Biochemist: The target is molybdenum cofactor biosynthesis protein B from Chloroflexota, possibly a single domain of it.

Target sequence: MAIRFAILTVSDRSFHGQREDKAGPALVEAVRDQGWQVVDQGVVPDDFAAIRAVLEAWSDREDVDIILTTGGTGFAPRDITPEATRSVIEREAPGLAEAMRAASLRITPHAMLSRAVAGIRGRTLIVNLPGSPKAAVENFAVIVPVLPHAVQLLREAPDAEQGHAHHGPDHAR

Starting minibinder: QSLIERLAELVEELKAAKNTRDYRVAIEAALRTVRRMARDPGGLSEEEREELDRLERELLRLYARYEREEEEEEEEEEEERR

Predicted complex (target, then binder):
């Protein structure tokens, strides 16, 4: 199954050229190693409007099945990726974040500090990953086994109902 | 803080950047958002519409800068070929 990814690095330092982005390229390689495609890639600062705008634009594309973000999911003052992600998703997909956190807890107790979320906008799945290259790839590997089925289900959703409200839980925020 | 105000702050960060090579995605996404908001007439004050026009002009200038930087890199790479 040809799954199409877009990869967004969220990092003030990488955006301003103060640090080479290594997490984005590591995720590109991990996606391609599965035989899947990367159709876009970019870097934004730890900024709500920038993150929201990219997630919205990419999830509105017809050629993006999954958006992976890396960075901005911890307790740092500028970390805002989960809040930006929640502002664009229509349905939460908490099992993905739960599985990644459970796997990471077997490696380090610091996984408790992740505020990563996953959710659905239209037919696109958005998944927050940690900012370090190693952790991002490890967390991605956790969800790889279910991604073909998840994308199949999303592609079978009726077009007339794409983007419409569902009977989902009220988002407490 | 409104989305328009947040977009204005983002534009100022982009203007302060030393180059725009890695900013294409942010510039394109912000421009799309500004244009979408500007085409939806409901609920916007005249001041908000004027601010969106300003942001669009700034983003178009940033995109032109990005395109020039991309062309300069392509010319440098061609010049290094034998």
């Amino acid at each position: 199954m040809a799954i199409r990814f877009a990869i967004l690095t969220v990092s003030d330092r990488s955006f301003h050229g103060q640090r080479e982005d290594k997490a984005g390229p590591a995720l590109v390689e991990a996606v391609r190693d599965q035989g899947w495609q990367v159709v876009d890639q970019g870097v934004v600062p730890d900024d709500f409007a920038a993150i929201r705008a990219v997630l919205e634009a990419w999830s509105d594309r017809e050629d993006v099945d999954i958006i992976l973000t890396t960075g901005g999911t911890g307790f740092a003052p500028r970390d805002i990726t989960p809040e930006a992600t929640r502002s664009v998703i229509e349905r939460e997909a908490p099992g993905l974040a739960e599985a990644m956190r459970a796997a990471s807890l077997r490696i380090t107790p610091h996984a408790m500090l992740s505020r990563a979320v996953a959710g659905i906008r239209g037919r696109t799945l958005i998944v927050n990953l940690p900012g370090s290259p190693k952790a991002a790839v490890e967390n991605f590997a956790v969800i790889v086994p279910v991604l073909p089925h998840a994308v199949q289900l999303l592609r079978e959703a009726p077009d007339a109902e794409q983007g419409h409200a569902h009977h989902g839980p009220d988002h407490a925020r | 803080q409104s989305l328009i105000e947040r977009l204005a702050e983002l534009v100022e960060e982009l203007k302060a950047a030393k180059n725009t090579r890695d900013y294409r995605v942010a510039i394109e996404a912000a421009l799309r958002t500004v244009r979408r908001m500007a085409r939806d007439p409901g609920g916007l004050s005249e001041e908000e519409r004027e601010e969106l026009d300003r942001l669009e002009r700034e983003l178009l200038r940033l995109y032109a800068r990005y395109e020039r930087e991309e062309e300069e890199e392509e010319e440098e790479e061609e010049e290094e070929r034998r």

Structural biologist: All structures and outcomes here are computed, not measured.

Biochemist: The first trial is A30G+R32I. What do those binder residues touch?

Structural biologist: Ala30 grazes the target's Ala53, while Arg32 lies against Ala57 and forms a salt bridge with Asp60. Predicted binding is greatly reduced, with no reliable placement of the binder. Isoleucine cannot pair with a carboxylate and glycine may loosen the helix, so either could be responsible.

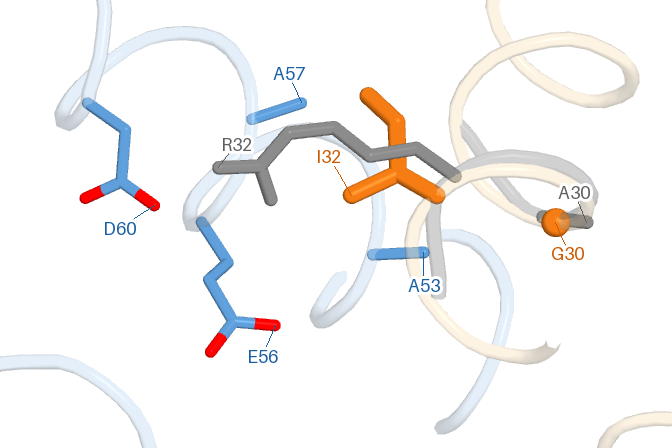
A30G+R32I overlaid on the earlier pose near target Ala53, Ala57 and Asp60, with old side chains gray, new ones orange and target residues blue. In every panel, a dashed line is a polar contact in that particular model; some don't hold up in repeat predictions, and the text doesn't count them.

Biochemist: What about Y23M+V25F?

Structural biologist: Tyr23 rests on the target's Phe15 and hydrogen-bonds to its backbone; Val25 nestles against the target's Gly42, Val54 and Trp58. The variant is expected to be a much weaker binder, and its position is uncertain. Methionine lacks the hydroxyl, and phenylalanine may overfill valine's space.

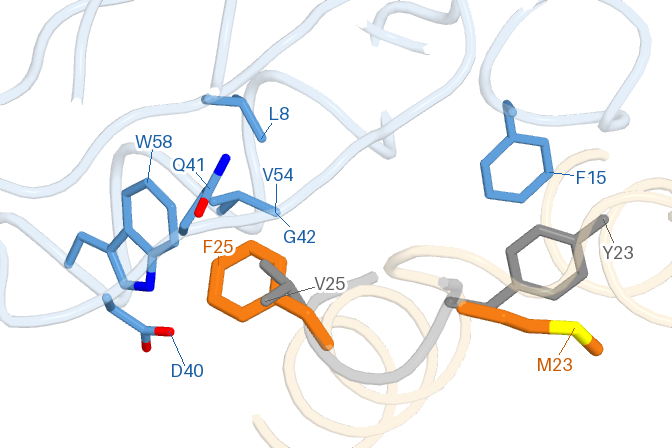
Y23M+V25F overlaid on the earlier pose near target Phe15, Gly42, Val54 and Trp58.

Biochemist: And L10F, on the first helix?

Structural biologist: Leu10 touches the target's Ala50. This is a predicted gain, and the variant becomes the incumbent. Phe10 keeps Ala50 and reaches Phe15 and Pro45, probably burying more nonpolar surface.

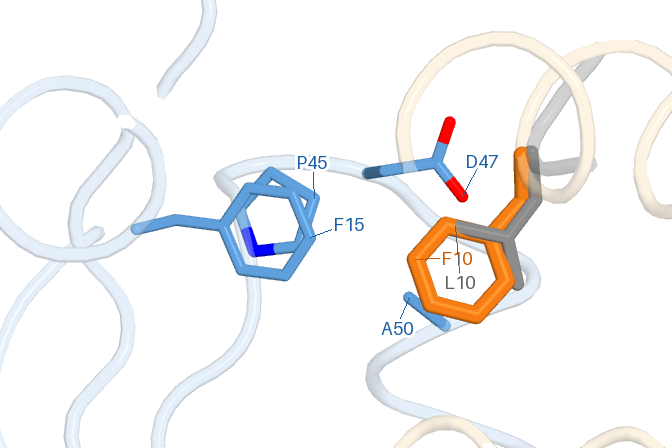
L10F with target Phe15, Pro45 and Ala50.

Biochemist: Next comes F10W+D22H.

Structural biologist: Phe10 has the contacts just described, and Asp22, in a loop, skims the target's Val43. Predicted binding is greatly improved, so both changes carry forward. Trp10 adds the target's Asp47, while His22 makes no lasting contact. The binder's Arg6 now pairs with Asp47, Glu13 hydrogen-bonds to His16 and Ala26 meets Phe15, though Leu7 and Ala29 lose packing. The broader ring plausibly helps, but removing an acid near an acidic surface could too.

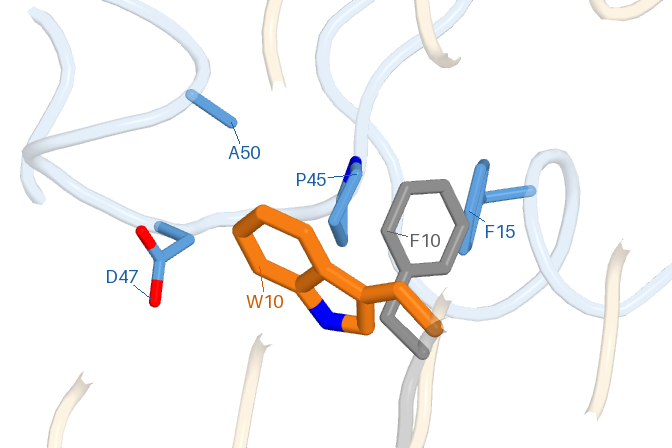
F10W with target Phe15, Pro45, Asp47 and Ala50, the old binder overlaid on the new pose.

Biochemist: How does R24Q fare?

Structural biologist: Arg24 forms a salt bridge with the target's Asp40. The change is predicted to be highly damaging. Gln24 finds no stable partner, suggesting that a neutral amide cannot replace that charge pair.

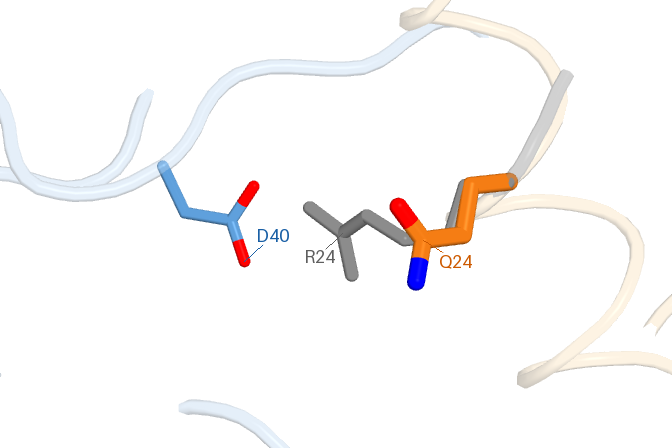
R24Q with target Asp40.

Biochemist: And L3E?

Structural biologist: Leu3 sits against the target's Ala49. The result is a large predicted loss. Glu3 holds no persistent contact, and the binder's Trp10 leaves Phe15. A carboxylate is probably a poor cover for alanine's methyl group.

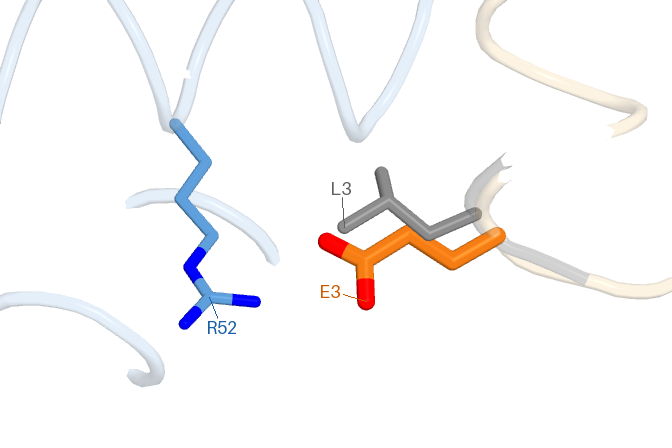
L3E with target Arg52, the old binder overlaid on the new pose.

Biochemist: What happens with V25H?

Structural biologist: Val25 still lies against the target's Gly42, Val54 and Trp58. Predicted binding is sharply reduced, and no trustworthy pose emerges. Histidine, like phenylalanine earlier, brings a ring to a spot that appears sized for something compact.

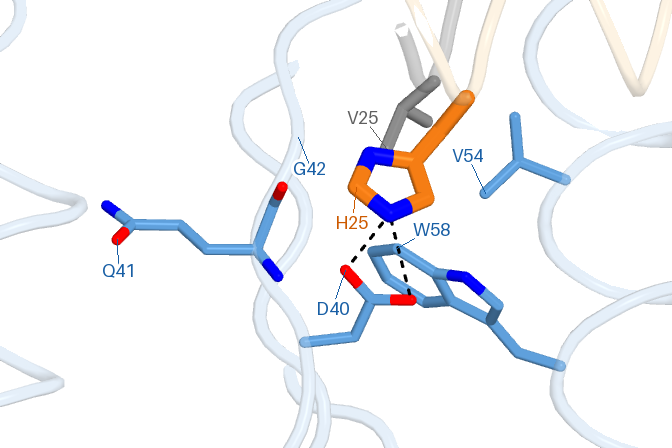
V25H with target Gly42, Val54 and Trp58.

Biochemist: What does R6L do?

Structural biologist: It replaces the arginine paired with the target's Asp47. The variant is expected to be a far weaker binder. Leu6 touches the target's Phe48, but the binder shifts: Leu3 leaves Ala49, and Glu13 gives up its hydrogen bond to His16 and approaches the like-charged Asp47. The salt bridge may hold this helix in position.

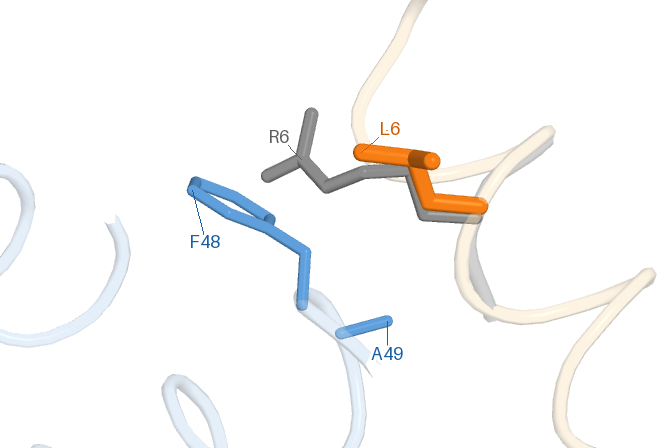
R6L with target Phe48 and Ala49, the old binder overlaid on the new pose.

Biochemist: Then E13L+R24Q?

Structural biologist: Glu13 touches and hydrogen-bonds to the target's His16, and Arg24 pairs with Asp40. Predicted binding is reduced. Leu13 lies against Phe15 and His16, the binder's His22 meets Gln41, and Gln24 again lacks a partner. The loss is milder than with R24Q alone, so leucine's packing may partly compensate.

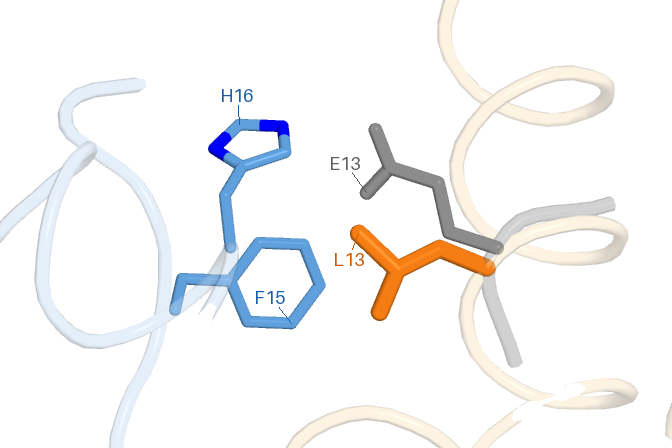
E13L with target Phe15 and His16.

Biochemist: How about L14M?

Structural biologist: Leu14 touched the target's Phe15 in the starting design but has no consistent contact in the incumbent. The change is predicted to be advantageous and is kept. Met14 has no consistent contact either, so the interface doesn't explain the gain.

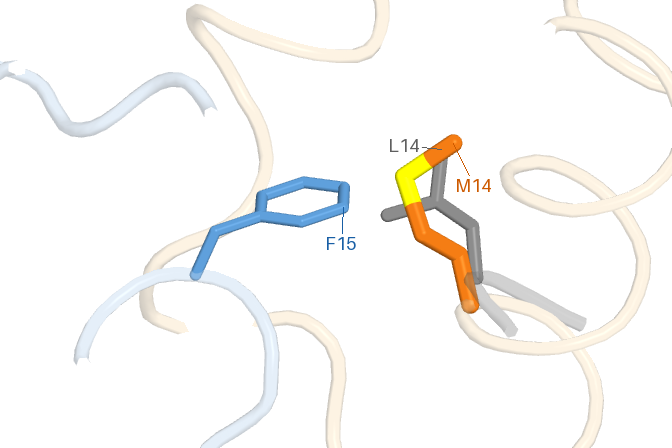
L14M with target Phe15.

Biochemist: And R6L on this incumbent?

Structural biologist: Arg6 still pairs with the target's Asp47. Again there is a large predicted loss. Leu6 merely rests against Asp47, and the binder's Trp10 loses Phe15. Both attempts suggest that nonpolar contact cannot substitute for the charge here.

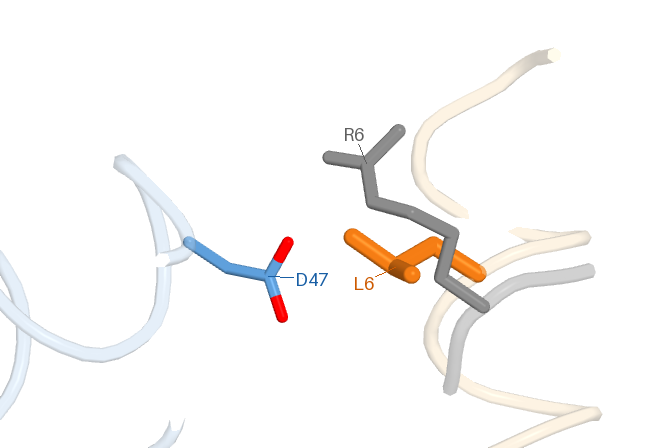
R6L with target Asp47.

Biochemist: What about R32Y+E58D?

Structural biologist: Arg32 now stretches over the target's Ala53, Glu56 and Ala57, with salt bridges to Glu56 and Asp60. The binder's Glu58, on the third helix, has no regular target contact. The pair is predicted to be damaging. Tyr32 keeps Ala53 and hydrogen-bonds to Glu56, while Asp58 stays unengaged. A hydroxyl probably serves those acids less well than a positive charge.

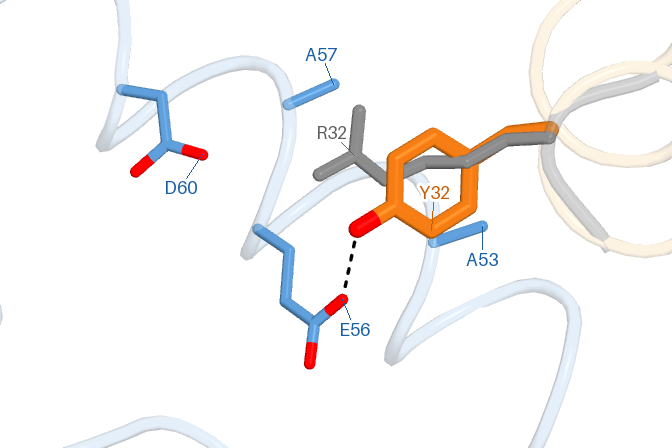
R32Y with target Ala53, Glu56, Ala57 and Asp60.

Biochemist: And R32Y alone?

Structural biologist: It replaces the same arginine bridging the target's Glu56 and Asp60. Predicted binding is greatly reduced. Tyr32 hydrogen-bonds to Asp60, the pose moves, and the binder's Trp10 loses Pro45 and Asp47. This again points to the missing salt bridges, though the contacts don't show why E58D softens the loss.

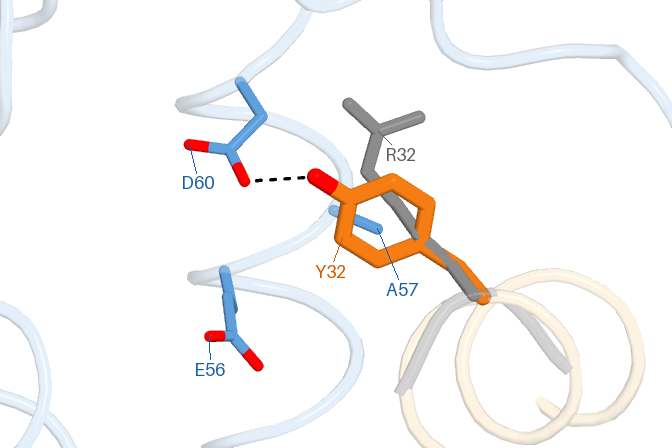
R32Y with target Glu56, Ala57 and Asp60, the old binder overlaid on the new pose.

Biochemist: Next is Y23A+R36K.

Structural biologist: Tyr23 covers the target's Phe15. Arg36 pairs with Glu56 and lies against the target's Arg52 despite their like charges. This variant is expected to be a much weaker binder. Ala23 still touches Phe15, and Lys36 keeps Glu56 but sits near the target's positive Arg121. The binder's Arg6 and Trp10 both lose Asp47. Either smaller side chain might unsettle the fit.

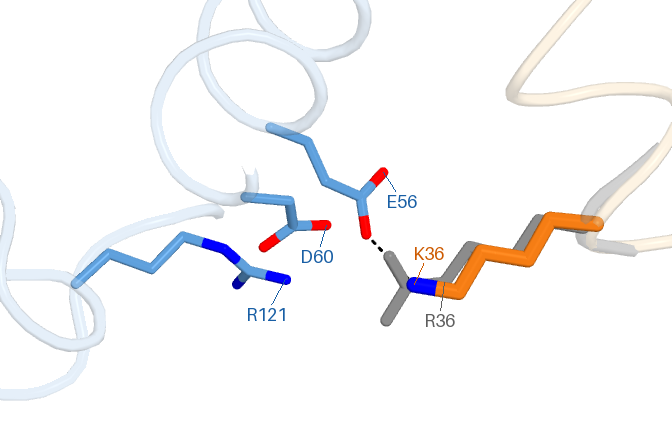
R36K with target Glu56, Asp60 and Arg121, the old binder overlaid on the new pose.

Biochemist: What of A26E+A29G?

Structural biologist: Ala26 touches the target's Phe15, and Ala29 brushes Ala50, Ala53 and Val54. The predicted loss is large, with no dependable pose. Glutamate may push charge and bulk into a nonpolar patch, and glycine may weaken the helix; their effects can't be separated.

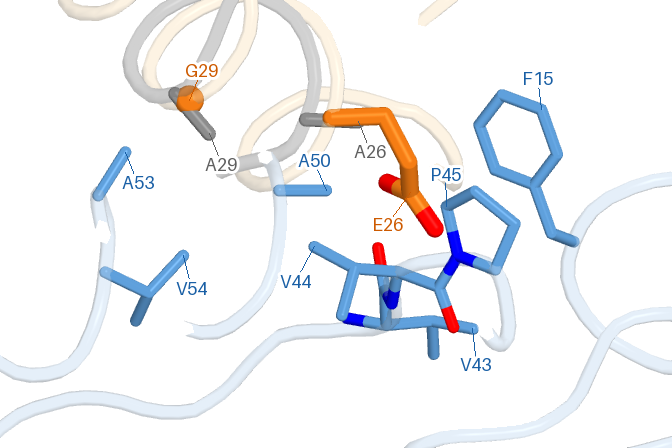
A26E+A29G overlaid on the earlier pose near target Phe15, Ala50, Ala53 and Val54.

Biochemist: And R24H+R32K?

Structural biologist: Arg24 pairs with the target's Asp40, and Arg32 with Glu56 and Asp60. Together the changes are predicted to be very damaging. His24 hydrogen-bonds to Asp40 and the Gln41 backbone, while Lys32 retains only Ala53. Neither forms a salt bridge, even though lysine is positive, so arginine's reach and broad charged head may matter.

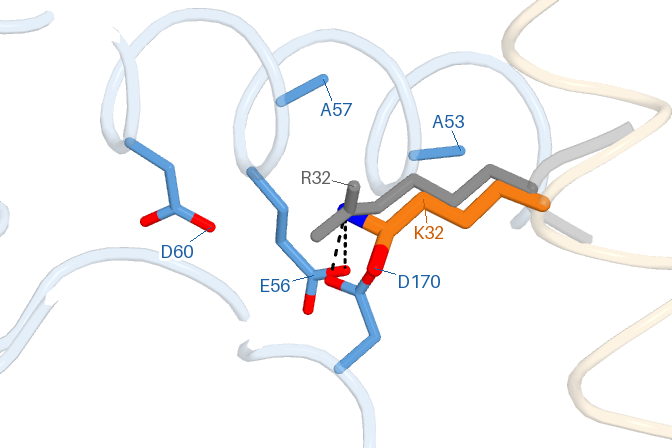
R32K with target Ala53, Glu56, Ala57 and Asp60.

Biochemist: Which design is best overall?

Structural biologist: The one carrying L10W+L14M+D22H. It is expected to be a much stronger binder than the starting design, and its interface is modelled with confidence.

Its sequence: QSLIERLAEWVEEMKAAKNTRHYRVAIEAALRTVRRMARDPGGLSEEEREELDRLERELLRLYARYEREEEEEEEEEEEERR

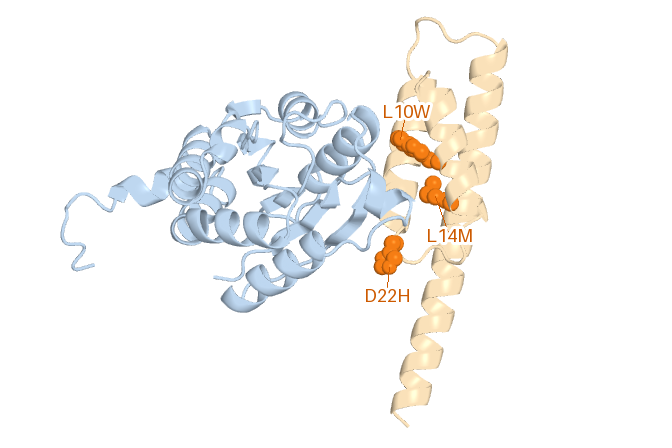
The final complex, with the target pale blue, the binder pale orange and side chains that differ from the start as orange spheres.

Biochemist: So what does this target want from a binder?

Structural biologist: The predictions favor a fitted nonpolar center with arginines around it. Binder position 10 suits a large aromatic against the target's Phe15, Pro45 and Ala50, with tryptophan present in the best design. Position 25 suits compact valine against Gly42, Val54 and Trp58, and position 3 suits leucine on Ala49. The binder's Tyr23 and Ala26 also meet Phe15, and its Glu13 hydrogen-bonds to His16, though none is tested alone.

The target's acids favor arginine: binder Arg6 for Asp47, Arg24 for Asp40, and Arg32 for Glu56 and Asp60, with less direct evidence for Arg36 at Glu56. The predictions argue against neutral replacements at 6, 24 or 32, rings at 25 and an acid at 3. More tentatively, since these come only in paired changes, they disfavor lysine in place of arginine, an acid at 26 and glycine in the second helix.